How does an antibody grip a surface made largely of long, flexible, charged side chains? This site, on a bacterial DUF4315 family protein, is mostly helical and mixes lysines and arginines with glutamates and scattered hydrophobic residues. A binder has to accommodate those charges while finding enough nonpolar surface to pack against.

The target sequence is: MDTILKNYDDMRVMRMIKKELISCEANLEMLRKEYEEKDDQLLALGIKKEVTNRFVDEAEVGALTERLEALKKEILEIEEDKSKMASFNAYTRS

The starting antibody Fv is: VH: QVQLQESGPGLVKPSETLSLTCSISGVSDDFPEWSWIRQSPGKGLEWIGYILYSGSTKYNPSLKSRLTISVDTSKNQFSLKITSVTAADTAVYYCASSDPSSLIPFIYWGQGTPVTVSS VL: EIVLTQSPATLSVSPGGRASLSCRASQSIDDVLSWYQQKPGQAPRLVIYGASFRATDISPRFSGSRSGTDFNLTISRMQSGDFAVYFCQQDDDYPYTFGQGTKLEIK

The predicted pose of the binder on its target:
Amino acid sequence: MDTILKNYDDMRVMRMIKKELISCEANLEMLRKEYEEKDDQLLALGIKKEVTNRFVDEAEVGALTERLEALKKEILEIEEDKSKMASFNAYTRS
Amino acid sequence: QVQLQESGPGLVKPSETLSLTCSISGVSDDFPEWSWIRQSPGKGLEWIGYILYSGSTKYNPSLKSRLTISVDTSKNQFSLKITSVTAADTAVYYCASSDPSSLIPFIYWGQGTPVTVSS
Amino acid sequence: EIVLTQSPATLSVSPGGRASLSCRASQSIDDVLSWYQQKPGQAPRLVIYGASFRATDISPRFSGSRSGTDFNLTISRMQSGDFAVYFCQQDDDYPYTFGQGTKLEIK
């Protein structure tokens, strides 16, 4: 058996992919919101440090930076998966 | 920006064939779903069928025996034919397509073309 | 074939008010439902997809929700451009089907 999907009816596969695409959109919305929130927090720390010349918690800066990079990566992976599923579903229905 | 434009005769005699063309322009994905949809006061919005770039079709069972949808990929056009038309086929006809990246049907619409079936 | 039943057929709302439109599916369609706005002489315009996601350039005054097979479109702080006919549409199974529409008019 070369692939799992050959054991499933094409209609069932296409309907499941539609549901997965909707789920991807929900996940992207959540992740993009977190990215914006964390990015604002990092900006606020940058202003505190570099404009008002006050001490900032460098561990917090590092954690925010690391989280933002992880979020960007996860968003890109979901966007790629979304694109692949959309193309597969359209092509398979032929 | 995908744009769709319907064209064809606005008046068709009963028992003859209704024939429409949709021209597609703008940035397009490899595999959109291209649909015909019609709207009449009596039946509201009714999905007629779709065609994929491959030429594969799906038809509304209520019209299936009278329908042909075809595509000319060299011209980025797809067409609708309904044979043996009656007054019940009088409607505004729309072409529409999905967003290629998400399979959300009917995000792009033509402006619609009215077709009257009358002697 | 999946029947989408919209209610009410006509809804009168004062400008600045809140509208709630209902669409019920005859069987489970998960979240595979869209809402369209249509003004006289125009093609339908996508407002909501996936039951709850706003289409591009749609005001956050529009929101969609699902409870089982019951779907709602809510429009807050009604503006003149929001008075139109609204259709729900499913693409979970063939044939794709539309609701009969709800006309949203000035009270």

Binder residues are labelled HC for heavy chain or LC for light chain, numbered sequentially along each. Unlabelled residues belong to the target. All structures and changes in binding here are computed, not measured.

At the outset, acidic LC loops face R15, K18 and K19, while the HC sits near A90, R93 and S94. Each step modifies the current lead, the best design so far.

## Step 1: LC F53A

The substitution under evaluation is LC F53A, and the result is a predicted looser binder than the starting design. In CDR-L2, LC F53 rests against E25, A26 and E29. The alanine variant cannot be placed confidently on the target, plausibly because a methyl group covers too little of that patch.

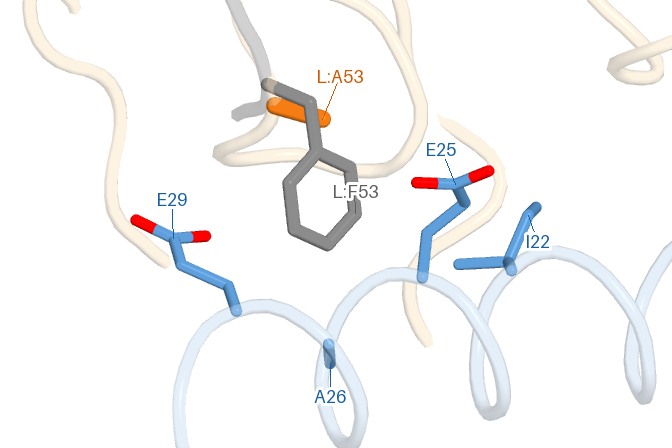
LC F53A beside I22, E25, A26 and E29, with the old side chain gray, the new one orange and target residues blue. These views use one predicted model apiece and draw its polar contacts as dashes; the text goes by what most predictions agree on, which may be fewer bonds.

## Step 2: HC L103K, LC D30I, LC F53W

With HC L103K, LC D30I and LC F53W, the complex is predicted to be less stable. No reliable pose emerges. Lysine puts a charge where HC L103 meets L21 and N89, isoleucine removes an acid beside K19, and tryptophan enlarges the ring facing A26. Any of these could be responsible.

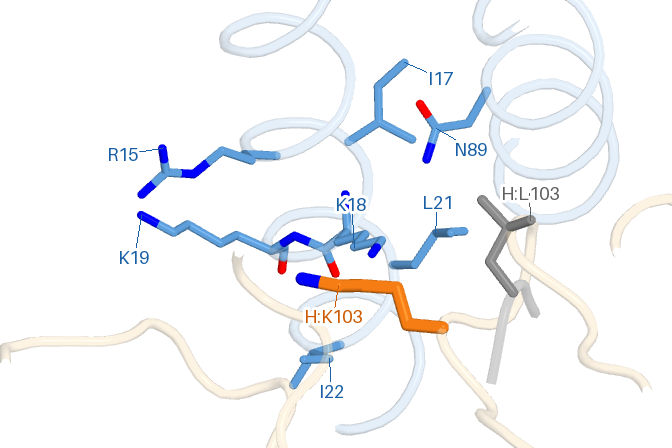
HC L103K, overlaid on the earlier pose, with nearby residues including K18, L21, I22 and N89.

## Step 3: HC S102G, LC G50S, LC Y96I

The variant with HC S102G, LC G50S and LC Y96I looks like a worse binder in the prediction. HC S102 only grazes L21, K82 and A86, and LC G50 only grazes I22. LC Y96 makes a hydrogen bond to K18 that isoleucine cannot, but the pose is too uncertain to pin the loss on that.

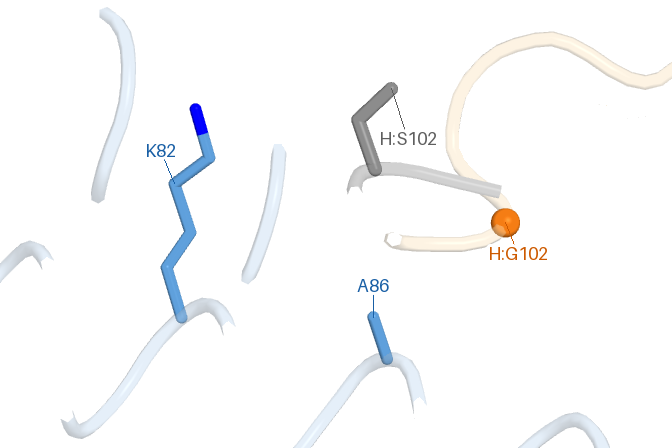
HC S102G, overlaid on the earlier pose, near K82 and A86.

## Step 4: LC F53L

Given LC F53L, the variant is expected to far surpass the current lead in binding. Leucine keeps the packing on E25 and A26 and gives up E29. Elsewhere, LC V32 gains packing on K19, LC D92 a salt bridge to K19, and HC F31 packing on S94. LC D31 loses its packing on I22, and LC Y49 its packing and hydrogen bond with E25.

A branched hydrophobe may fit this helix better than a flat ring, letting the whole Fv settle. LC F53L is carried forward.

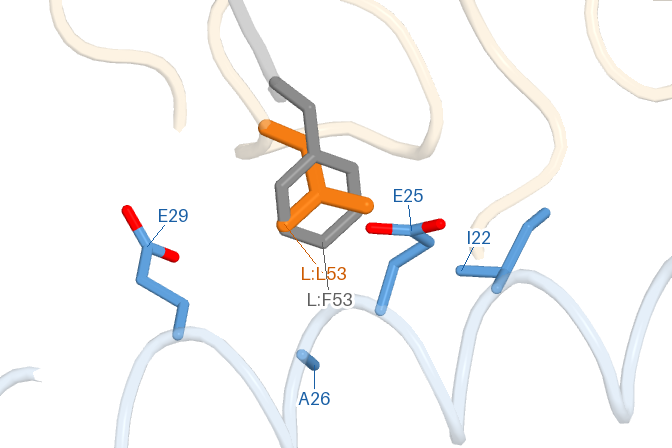
LC F53L beside I22, E25, A26 and E29.

## Step 5: LC Y96E

Here the substitution is LC Y96E, which gives a predicted looser binder than the current lead. LC Y96, in CDR-L3, now only brushes K18. Glutamate might seem a natural partner for that lysine, yet it makes no lasting target contact, and HC packing on A86, R93 and S94 is reduced. This position typically lies where the two chains meet, so the ring may have a structural role.

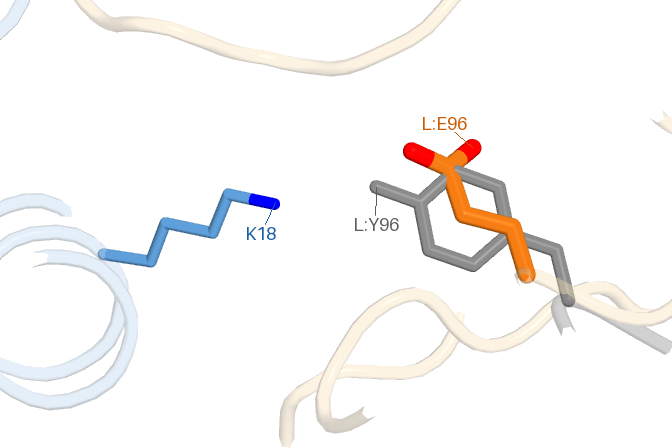
LC Y96E beside K18.

## Step 6: HC P100D

If the binder acquires HC P100D, the modelled complex is about as stable as before. Neither residue touches the target consistently from this CDR-H3 position, so the new acid finds no partner. LC D92 loses its salt bridge to R15 and LC D93 its packing there, at no evident net cost. The current lead stays.

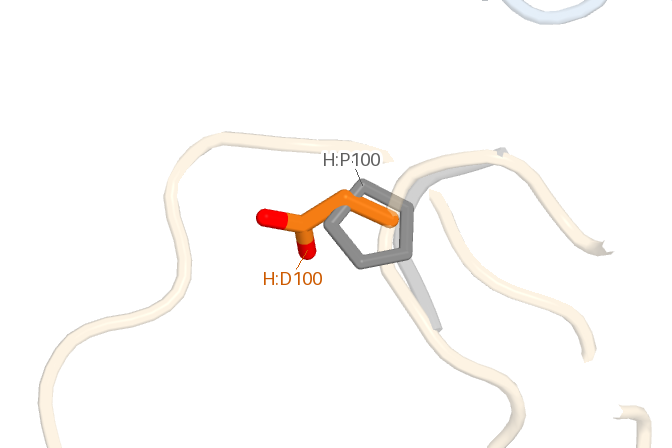
HC P100D, with no target residue close enough to draw.

## Step 7: HC E33F, LC Y49A, LC D93Q

The variant combining HC E33F, LC Y49A and LC D93Q looks like a far worse binder computationally. HC E33 forms a salt bridge with R93 and LC D93 one with R15, while LC Y49 hardly reaches E25. The variant has no dependable pose. Removing a charge pair from each end of the site is a likely cause, though the effects cannot be separated.

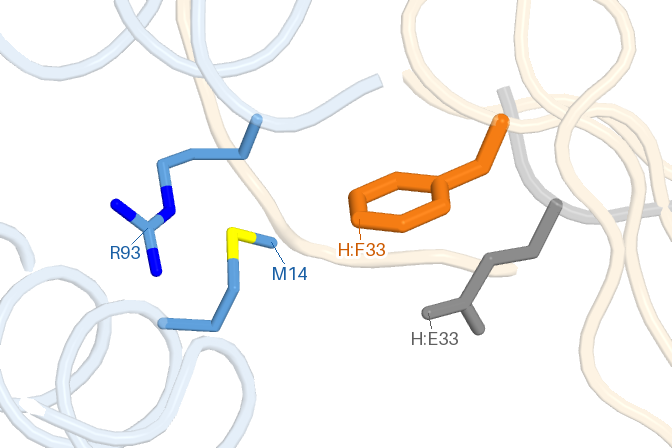
HC E33F near M14 and R93.

## Step 8: HC F31S, HC L52Y, LC Y94L

With HC F31S, HC L52Y and LC Y94L, the variant is expected to roughly equal the current lead. Serine gives up HC F31's packing on A90 and S94. The pose shifts, HC Y52 lies against M14 where leucine met R93, and LC L94 keeps the contact with M11. New packing may offset the losses, but nothing is carried forward.

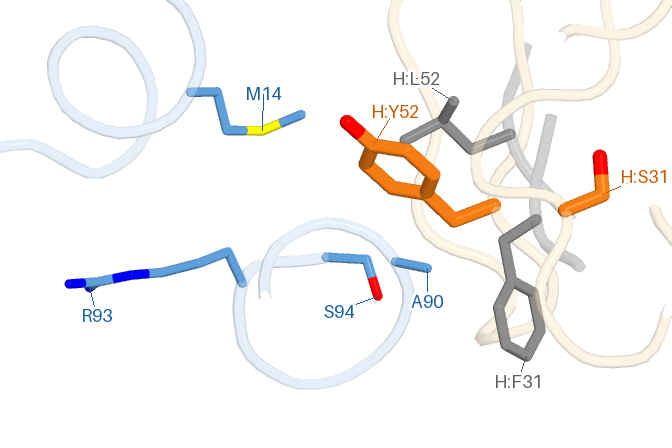
HC L52Y and HC F31S with M14, A90, R93 and S94.

## Step 9: LC Y96S

This step tests LC Y96S, and the predicted binding is looser than the current lead's. Serine loses even the light touch on K18. The Fv shifts, and HC E33 trades its salt bridge with R93 for one with K18. Both a charged and a small polar replacement have now disturbed HC contacts, which suggests that the tyrosine helps position the chains.

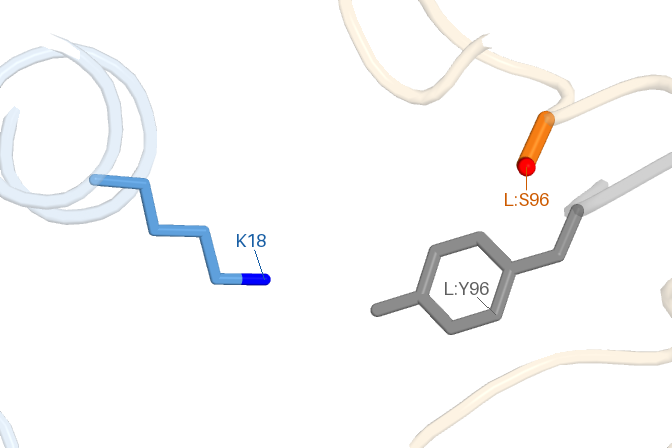
LC Y96S beside K18.

## Step 10: LC V32F, LC L53Y, LC Y94L

Assuming LC V32F, LC L53Y and LC Y94L, the complex is predicted to be far less stable. The original residues pack on K19, on E25 and A26, and on M11, respectively, and the modelling finds no convincing pose for their replacements. Restoring a ring at LC 53 is one suspect, since leucine outperformed phenylalanine there.

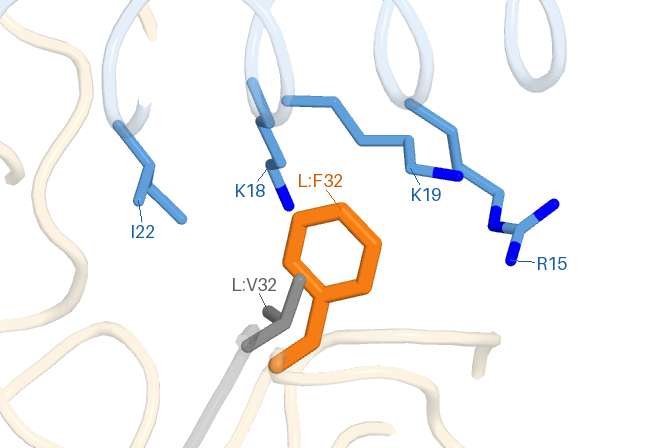
LC V32F beside R15, K18, K19 and I22.

## Step 11: HC S54E, LC D31L, LC D93Q

The variant carrying HC S54E, LC D31L and LC D93Q looks like a far worse binder in the model. LC L31 does pack on I22, which the aspartate only skimmed. But LC Q93 cannot keep the salt bridge to R15, and HC E54 brushes Y91 and T92 where serine brushed R93 and S94. In the shifted pose, HC E33 also loses R93. The new hydrophobic contact apparently cannot make up for these losses.

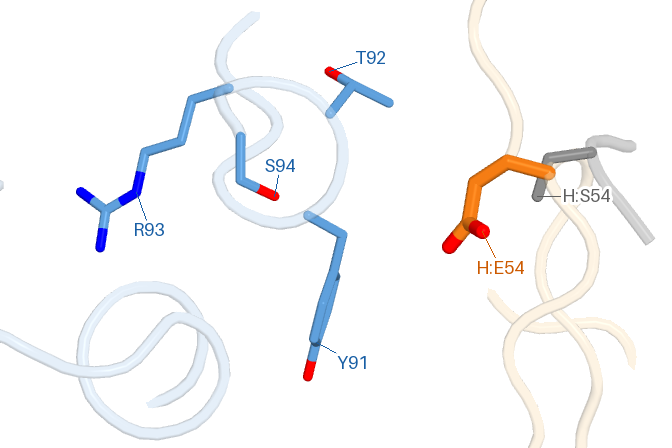
HC S54E near Y91, T92, R93 and S94.

## Step 12: LC D30A, LC V32F, LC R54Y

Given LC D30A, LC V32F and LC R54Y, the variant is expected to fall far short of the current lead. Alanine removes LC D30's salt bridge to K19, phenylalanine adds bulk beside the same lysine, and tyrosine replaces a positive charge near E29. Poorer charge matching is plausible, but there is no trustworthy pose to confirm it.

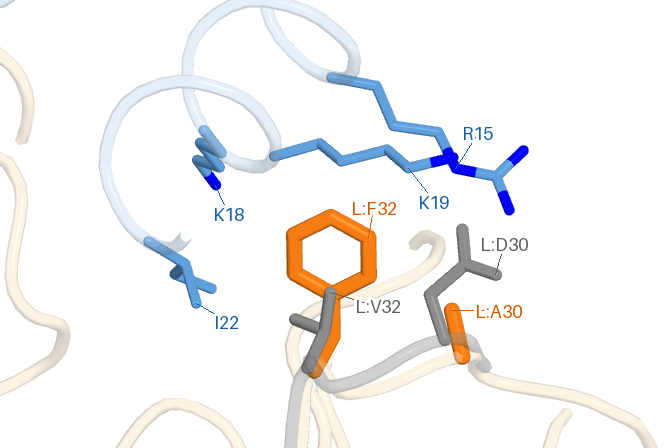
LC V32F and LC D30A beside R15, K18, K19 and I22.

## Step 13: LC L53N

Now LC L53N is evaluated, yielding a far looser predicted binder. The packing on E25 and A26 gives way to an uncertain pose. Asparagine is close to leucine in size but polar, so this patch seems to need a nonpolar partner despite its glutamates, whose side-chain carbons offer packing surface.

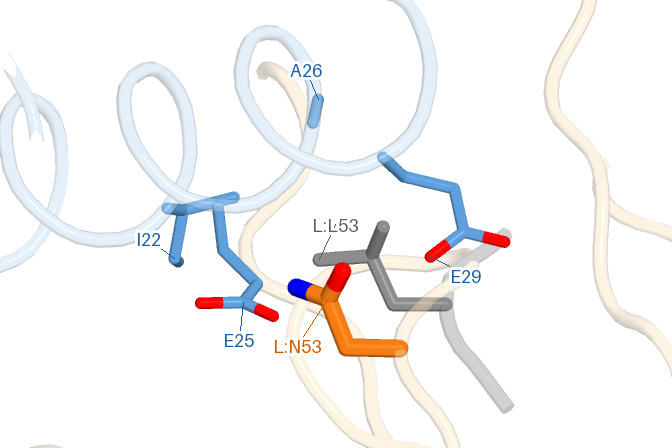
LC L53N beside I22, E25, A26 and E29.

## Step 14: LC V32F

With LC V32F alone, the modelled complex is less stable. Valine in CDR-L1 packs only on K19, whereas phenylalanine reaches R15, K18, K19 and I22. However, the pose shifts, HC F31 leaves S94, and HC E33 loses both its packing and its salt bridge with R93. The local gain seems to come at the expense of the other end of the interface.

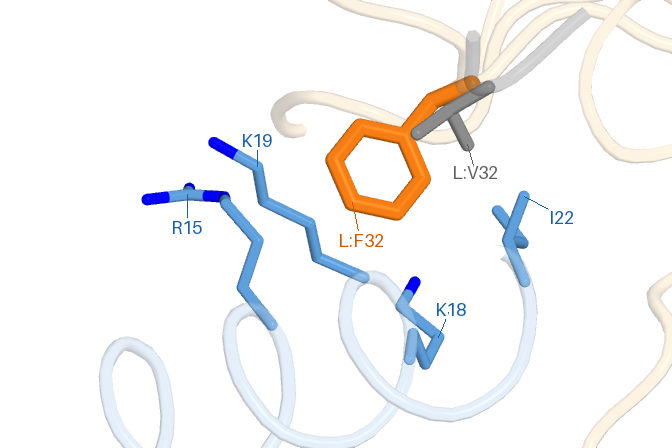
LC V32F with R15, K18, K19 and I22.

## Step 15: HC L52Y, HC S102G, LC V32F

The variant with HC L52Y, HC S102G and LC V32F looks like a better binder than the current lead in the prediction. LC F32 again spans R15, K18, K19 and I22. HC Y52 packs on R93 as leucine did, and HC G102, like the serine, only grazes K18 and R93.

This time HC E33 keeps its salt bridge, and R93 gains backbone hydrogen bonds with HC F31, HC S54 and HC P100. Losses include hydrogen bonds from HC Y50 to R93 and from LC D91 to K18. Since LC V32F alone was unfavorable, one or both HC substitutions presumably help accommodate it, perhaps through glycine's flexibility or tyrosine's broader face. All three are carried forward.

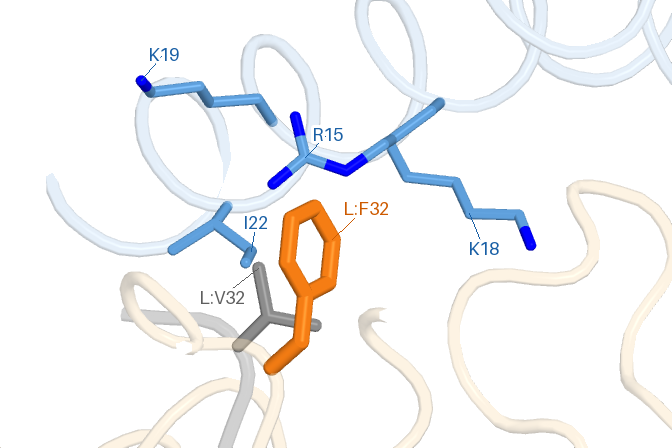
LC V32F among R15, K18, K19 and I22.

## Step 16: HC G102T, LC L53V, LC Y94W

Given HC G102T, LC L53V and LC Y94W, predicted binding falls far below the current lead's. LC L53 now covers I22, E25 and A26, but the shorter valine retains only E25. LC W94 loses the contact with M11, and HC T102 just skims L21. The pose shifts and HC F31 loses A90, R93 and S94, so the damage is too widespread to assign to one substitution.

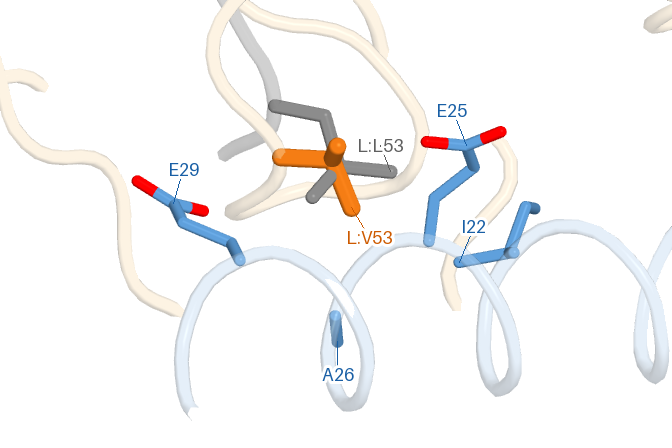
LC L53V beside I22, E25, A26 and E29.

## Step 17: HC D99F, LC D30Y, LC D92G

Together, HC D99F, LC D30Y and LC D92G produce a far looser predicted binder. LC D30 forms salt bridges with R15 and K19, LC D92 forms one with R15, and HC D99 lies at the edge of R93. No clear pose survives, probably because three acids facing basic residues disappear at once.

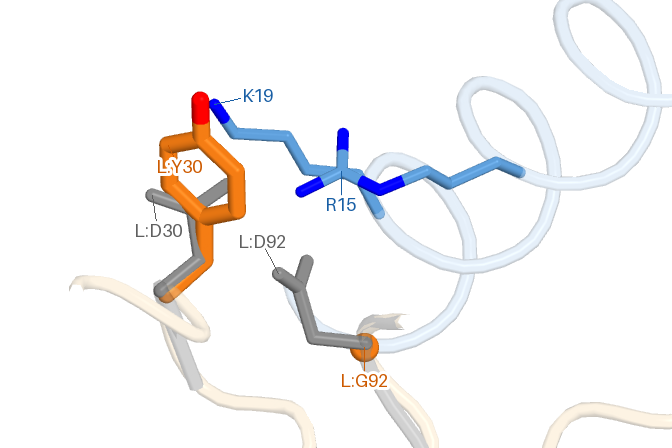
LC D30Y and LC D92G, overlaid on the earlier pose, near R15 and K19.

## Step 18: HC S101H, LC D30S, LC Y49N

If the binder takes on HC S101H, LC D30S and LC Y49N, the complex is expected to be far less stable. HC S101 packs on A86 and makes backbone hydrogen bonds with N89 and R93. Histidine packs on K82 and A86 but loses those bonds, and HC F31 and HC S54 lose theirs to R93. LC S30 cannot form the salt bridges to R15 and K19, and LC N49 loses a faint contact with E25. Both ends of the interface appear to suffer.

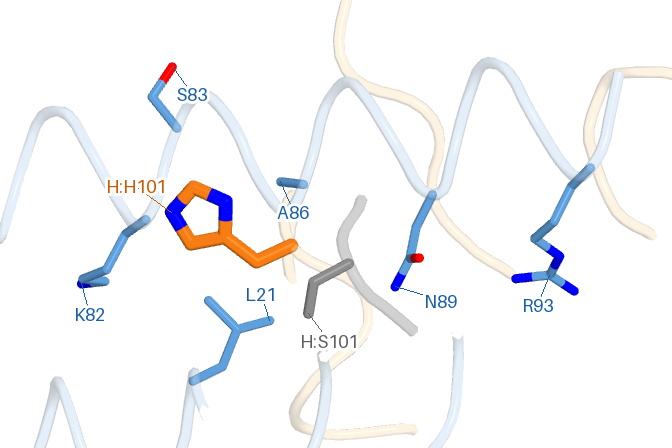
HC S101H with nearby residues including K82, A86, N89 and R93.

## What this target wants

The best design comes from step 15 and carries HC L52Y, HC S102G, LC V32F and LC F53L. It is predicted to bind far better than the starting Fv, with moderate confidence in the modelled interface.

Its sequence is: VH: QVQLQESGPGLVKPSETLSLTCSISGVSDDFPEWSWIRQSPGKGLEWIGYIYYSGSTKYNPSLKSRLTISVDTSKNQFSLKITSVTAADTAVYYCASSDPSGLIPFIYWGQGTPVTVSS VL: EIVLTQSPATLSVSPGGRASLSCRASQSIDDFLSWYQQKPGQAPRLVIYGASLRATDISPRFSGSRSGTDFNLTISRMQSGDFAVYFCQQDDDYPYTFGQGTKLEIK

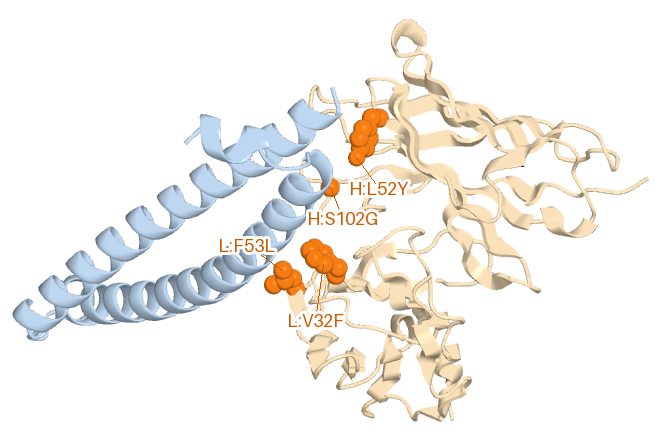
The final complex, with the target pale blue, the binder pale orange and side chains that differ from the start as orange spheres.

The predictions favor a medium-sized hydrophobe at LC 53, against I22, E25 and A26. Leucine beats phenylalanine there, while alanine and asparagine fare poorly. Around R15 and K19, they favor acids at LC 30 and LC 92, although the evidence against removing these comes from combined substitutions. Phenylalanine at LC 32 covers the neighboring side-chain carbons, but helps only in the design that also has HC Y52 and HC G102.

At the other end, R93 is the hub. The favored arrangement gives it an acid at HC 33, packing from HC Y52, and backbone hydrogen bonds with HC 31, 54, 100 and 101, with small side chains at HC 101 and 102. HC L103 supplies nonpolar contact with K18, L21 and I22, LC Y94 covers M11, and LC R54 pairs with E29.

The predictions argue against stripping acids from the basic patches, replacing LC Y96 just because it makes little contact, and adding local bulk that pulls the HC away from R93.